# Side-chain swaps at a nanobody interface with a Streptomyces CdiI protein

A binder for this site on a Streptomyces CdiI immunity domain protein must cover greasy side chains without stranding the charges beside them. Leucine, valine and phenylalanine lie among acidic residues and a lysine, spread over helices and loops. All structures here are models, and every stated effect on binding comes from calculation, not experiment.

Target sequence: MPHLSSDESVRNFFECFLGVEFVDDIDKFRPNIVRRDKRKGDVVRDTPLARHVREALEYLLRERPVTAEQWGQLTHVFFYEEDRLYAYLQDLYDYFYADRKEPPVAPDPEAPPPEKFW

Starting nanobody (VHH) sequence: QVQLVESGGGLVQTGGSLRLSCAASGRTFSIKAMGWFRQAPGKEREFVSSILWEFGATFYANSVKGRFTISRDNAKNTVYLQMNSLKAEDTAVYYCAARTKGGLRIESPESYQYWGQGTQVTVSS

Numbering is sequential along each chain and follows no antibody scheme. Every swap is in the binder, and each trial is compared with the incumbent, the best design so far.

At the start, the binder's CDR2 rests against target L18, V20, K28, F29, L49 and H52, and its T58 hydrogen-bonds to target N32. CDR3 makes backbone hydrogen bonds with target G19 and salt bridges with target D24 and K28.

## The CDR2 face and neighbouring CDR3 positions

Trial 1 is W53L + F59I. Binder W53 has no consistent partner, while F59 lies against target V20, K28 and F29. The pair is predicted to be harmful, and the variant cannot be placed reliably on the target. Isoleucine may be a poor substitute for a flat ring, though W53 could also support the loop's shape.

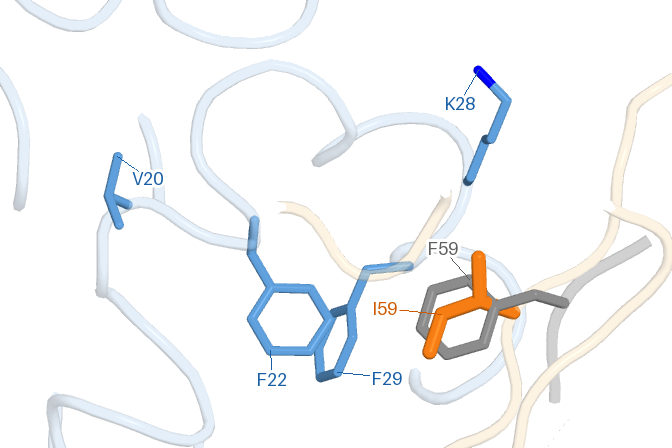
F59I beside target V20, K28 and F29, with the old side chain gray, the new one orange and target residues blue. Only one of the repeated predictions is pictured each time, with dashes for its possible hydrogen bonds; only those that persist from model to model count as bonds in the text.

Trial 2, F59I + R99N, replaces the same ring along with a CDR3 arginine that grazes target L18 and V20. Predicted binding suffers again, with no dependable pose. The shared swap casts suspicion on F59I, but neither trial tests it alone.

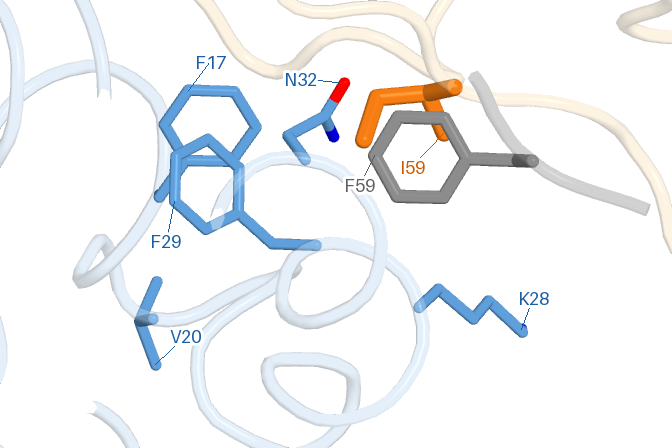
F59I with target V20, K28, F29 and N32.

Trial 3 makes F55L + A57G + R105H. Binder F55 contacts target L49 and H52, A57 meets target F29, and R105 lies along target E21 while pairing with D24. The combination is predicted to be very harmful and leaves the pose uncertain. Glycine removes a methyl group and loosens the backbone, and histidine lacks arginine's reach and steady charge; any of the swaps could contribute.

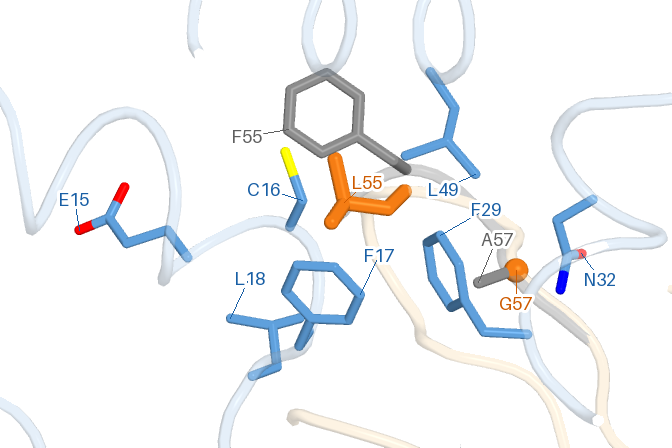
F55L and A57G, overlaid on the earlier pose, near target C16, F29 and L49.

In trial 4, E54I + G102L, binder E54 has no lasting contact and G102 only brushes target L18. The model finds the pair very harmful and gives no trustworthy placement. Such sparse contacts do not explain the loss, although leucine might crowd a turn that suits a small residue.

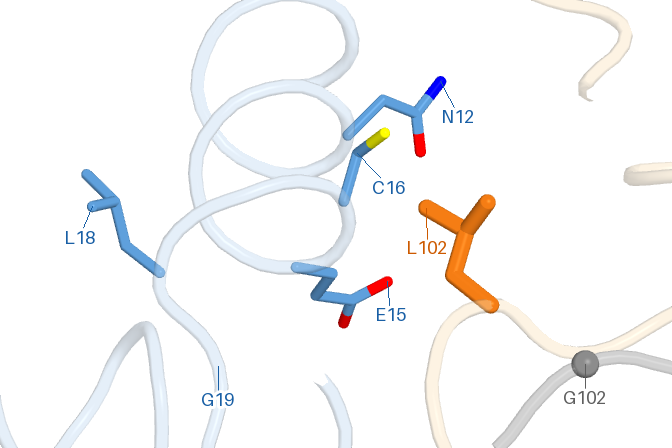
G102L near target E15, C16, L18 and G19.

Trial 5 combines A57V + I106V + E107S. Binder A57 sits against target F29, I106 skims target V20 and D25, and E107 forms a salt bridge with target K28. A large, harmful effect is predicted, and the binding mode is unresolved. Crowding at position 57 and loss of the charge pair are both plausible causes.

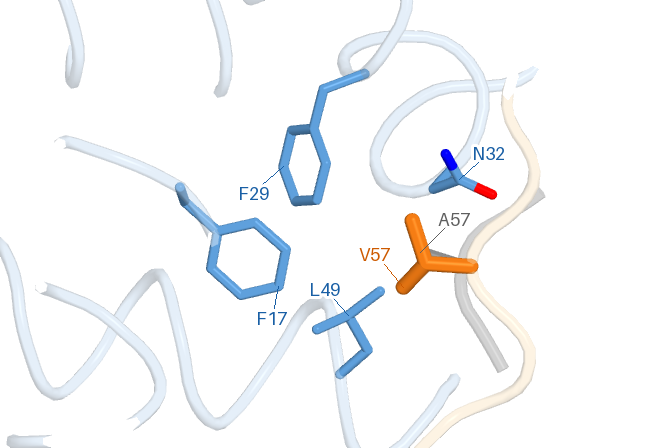
A57V among target F17, F29, N32 and L49.

## Around the target's acidic residues, F29 and L18

Trial 6 is K32A + R105S. Binder K32, in CDR1, lightly touches target L18, and R105 contacts target E21 and bridges to D24. The pair is predicted to be helpful and becomes the incumbent. A32 keeps the faint contact with target L18, while S105 hydrogen-bonds to target D25 instead of the arginine's partners. A short polar group may fit better here, or removing a charge beside leucine may help; the credit cannot be divided.

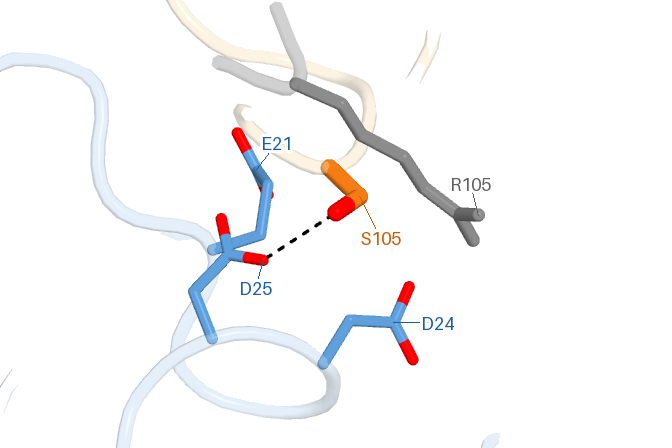
R105S beside target E21, D24 and D25.

Trial 7 tests A57V alone, changing the methyl group that meets target F29. This swap by itself is predicted to be very harmful, and no credible pose emerges. The space probably cannot take a branched side chain, which could also account for trial 5.

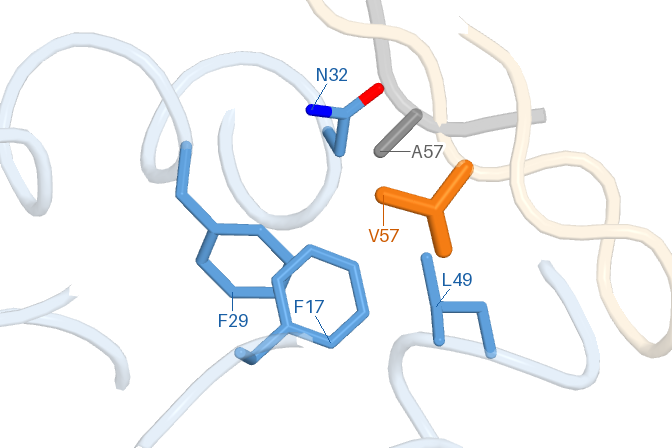
A57V with target F17, F29, N32 and L49.

Trial 8, S105N, replaces the serine that hydrogen-bonds to target D25. The prediction is strongly harmful, with the binder's position left in doubt. Asparagine can also donate hydrogen bonds, so the geometry of the bond may be what counts. Size alone is an incomplete explanation, since the longer arginine is accommodated in the starting design.

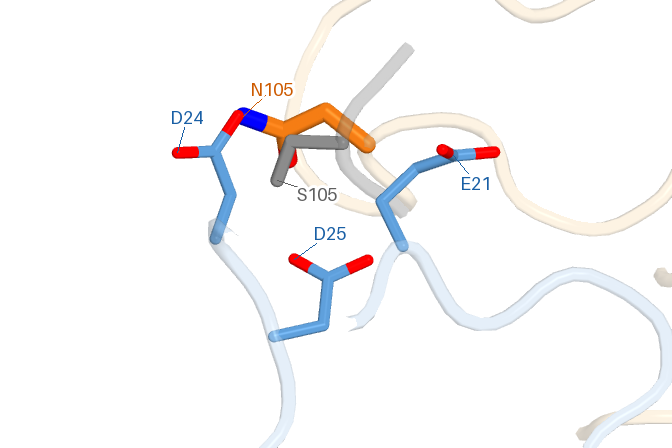
S105N, overlaid on the earlier pose, near target E21, D24 and D25.

Trial 9 applies A57L + T58S + F59Q. Binder A57 touches target F29, T58 hydrogen-bonds to target N32 through backbone and side chain, and F59 covers target K28 and F29. Together the swaps are predicted to be very harmful, and the complex cannot be modelled with confidence. Serine keeps a hydroxyl, so extra bulk at 57 and the missing ring at 59 are the likelier causes.

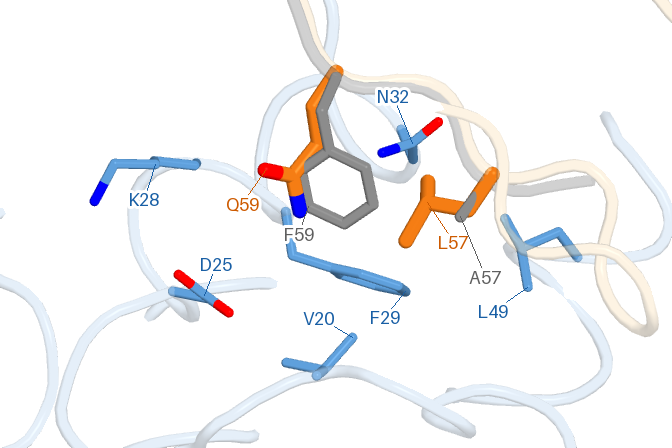
A57L and F59Q, overlaid on the earlier pose, with target K28, F29 and N32.

Trial 10 is A32I, at the CDR1 alanine that just reaches target L18. The swap is computed to be helpful and is carried forward. I32 now sits firmly against the leucine, probably giving nonpolar cover that neither alanine nor lysine supplies. Other contacts shift too: binder R99 settles on target G19, and the L104 backbone hydrogen-bonds to target E21. Meanwhile, binder L52 eases off target L18 and F55 off target L49.

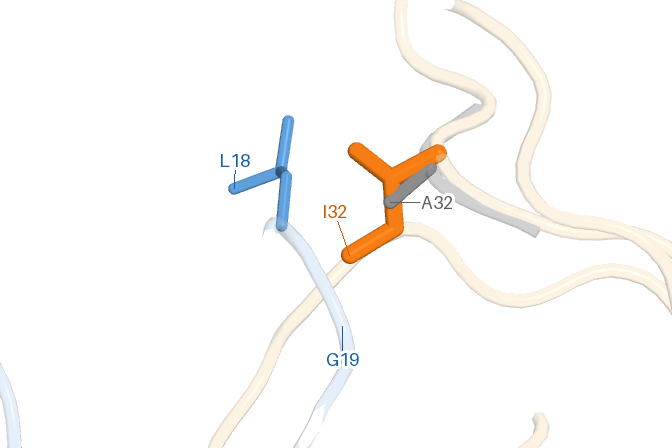
A32I beside target L18 and G19.

## The E15–C16 patch and the CDR3 edge

Trial 11 makes I32L + F55L + L104E. Binder I32 covers target L18, F55 now rests on target E15 and C16, and L104 makes its backbone bond to target E21. The set is predicted to be very harmful, with no convincing pose. The new glutamate may be repelled by the acidic surface, or leucine may fit position 32 poorly, but the swaps are not separated.

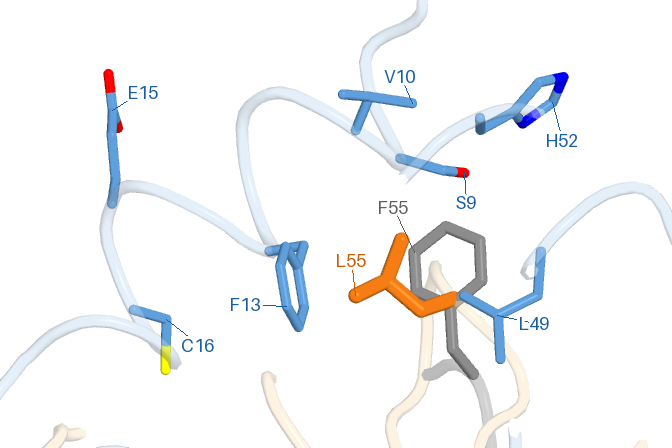
F55L near target E15, C16, L49 and H52.

Trial 12 combines F55Y + G102S + E107D. Binder F55 lies on target E15 and C16, G102 grazes target E21, and E107 leans on target K28 without its original salt bridge. The prediction is a helpful change, and this variant takes over as incumbent. Y55 extends its contacts to target H52, S102 skims target L18, G19 and E21, and D107 forms a salt bridge with target K28. Binder R99 also pairs with target E21 and S105 hydrogen-bonds to target K28, while L104 loses its backbone bond. Better charge pairing may explain the gain, though no single swap can claim it.

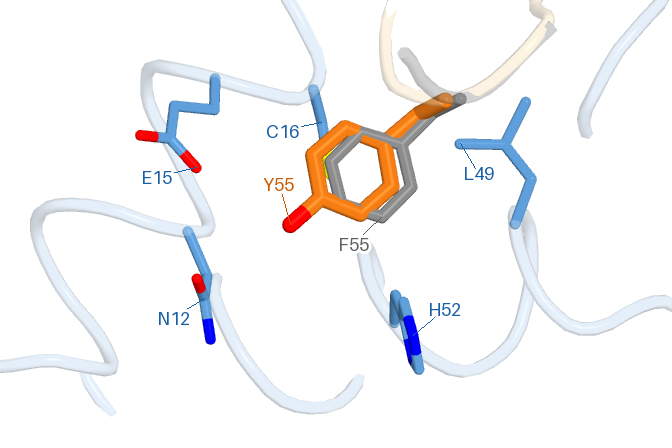
F55Y with target E15, C16 and H52.

In trial 13, S102Y + I106K, binder S102 lightly contacts the target loop, while I106 presses on target D25 and hydrogen-bonds to it through the backbone. The pair is predicted to be very harmful, and its placement is unreliable. Tyrosine may crowd the loop, as leucine may in trial 4. Lysine might pair with target D25, but it also brings a like charge near target K28.

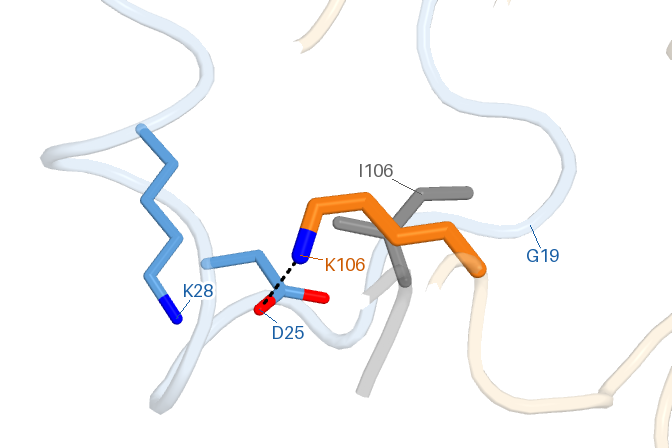
I106K near target G19, D25 and K28.

Trial 14 is L52S + A57G + S102G. Binder L52 brushes target C16, L18 and V20, A57 meets target F29, and S102 skims the target loop. The computed effect is large and harmful, with no well-defined pose. Earlier incumbents tolerate G102, so the loss of nonpolar surface at 52 or 57 is more suspect.

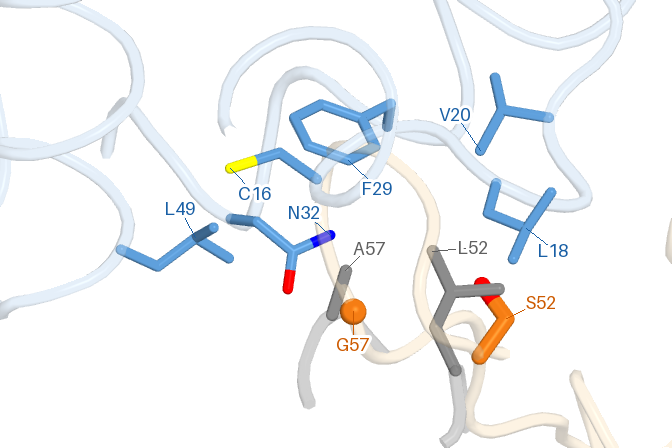
L52S and A57G, overlaid on the earlier pose, with target C16, L18, V20 and F29.

Trial 15 makes Y55L + R99K. Binder Y55 contacts target E15, C16 and H52; R99 rests on target G19, hydrogen-bonds to its backbone and pairs with target E21. The swaps are predicted to be harmless but bring no clear gain, so the incumbent stays. L55 retains only target C16, K99 only target G19, and binder L52 closes on target V20, perhaps compensating. Neither the ring nor the arginine seems essential here, which suggests that leucine at 55 is not the main problem in trials 3 and 11.

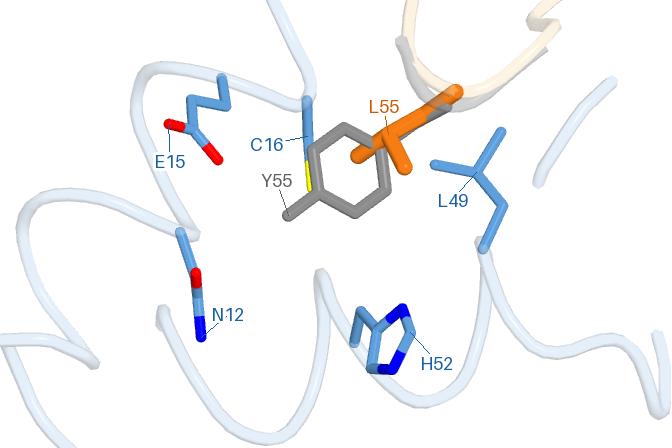
Y55L near target E15, C16 and H52.

Trial 16, L104K, replaces a leucine in slight contact with target E21 and D25. It is predicted to be harmless, leaving binding about the same and the incumbent in place. K104 touches those acids just as lightly, without a salt bridge, and binder L52 again meets target V20. The lysine probably remains largely in solvent, where its charge adds little.

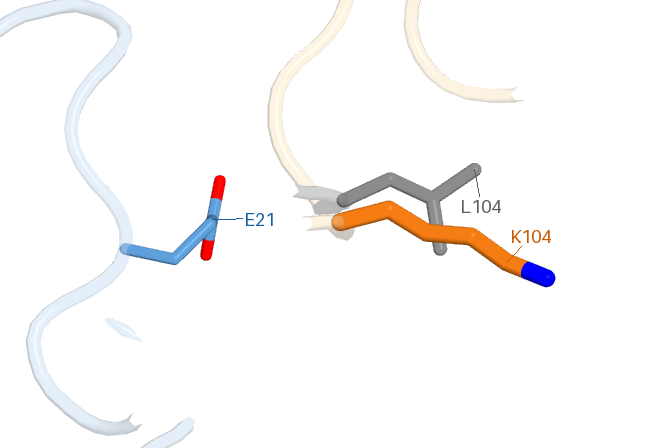
L104K beside target E21.

## The interface as a whole

The best design is that of trial 12, which differs from the start by K32I + F55Y + G102S + R105S + E107D. Its predicted binding is far better than the starting design's, and its modelled interface carries moderate confidence.

Final sequence: QVQLVESGGGLVQTGGSLRLSCAASGRTFSIIAMGWFRQAPGKEREFVSSILWEYGATFYANSVKGRFTISRDNAKNTVYLQMNSLKAEDTAVYYCAARTKSGLSIDSPESYQYWGQGTQVTVSS

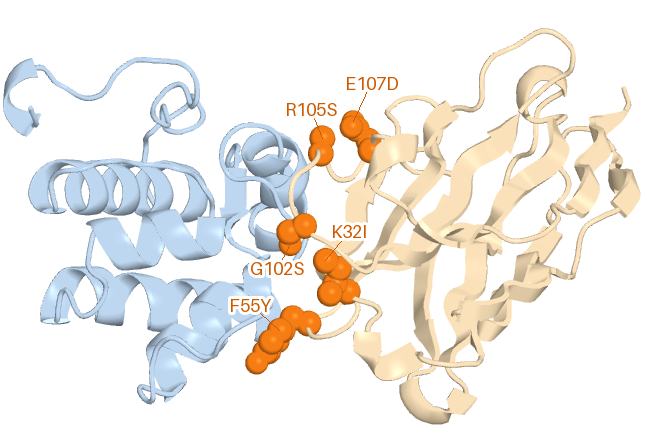
The final complex, with the target pale blue, the binder pale orange and side chains that differ from the start as orange spheres.

On the nonpolar surface, the predictions favor isoleucine at binder position 32 against target L18, and alanine at 57 against target F29. They also favor keeping binder T58 bonded to target N32 and F59 across target K28 and F29, although neither is tested alone. Position 55 appears more forgiving: tyrosine spans target E15, C16 and H52, but leucine is tolerated alongside R99K.

On the charged surface, they favor serine at binder 105 bonding to target D25 and K28, with an acid at 107 to pair with that lysine. The backbones of binder G103 and I106 hold target E21 and D25, respectively. A basic residue at 99 and a small one at 102 suit the target loop, while 104 accepts leucine or lysine.

The clearest things to avoid are valine at binder 57 and asparagine at 105. Combined swaps also argue, less firmly, against glycine or leucine at 57, losing the ring at 59, bulk at 102 and an acid at 104.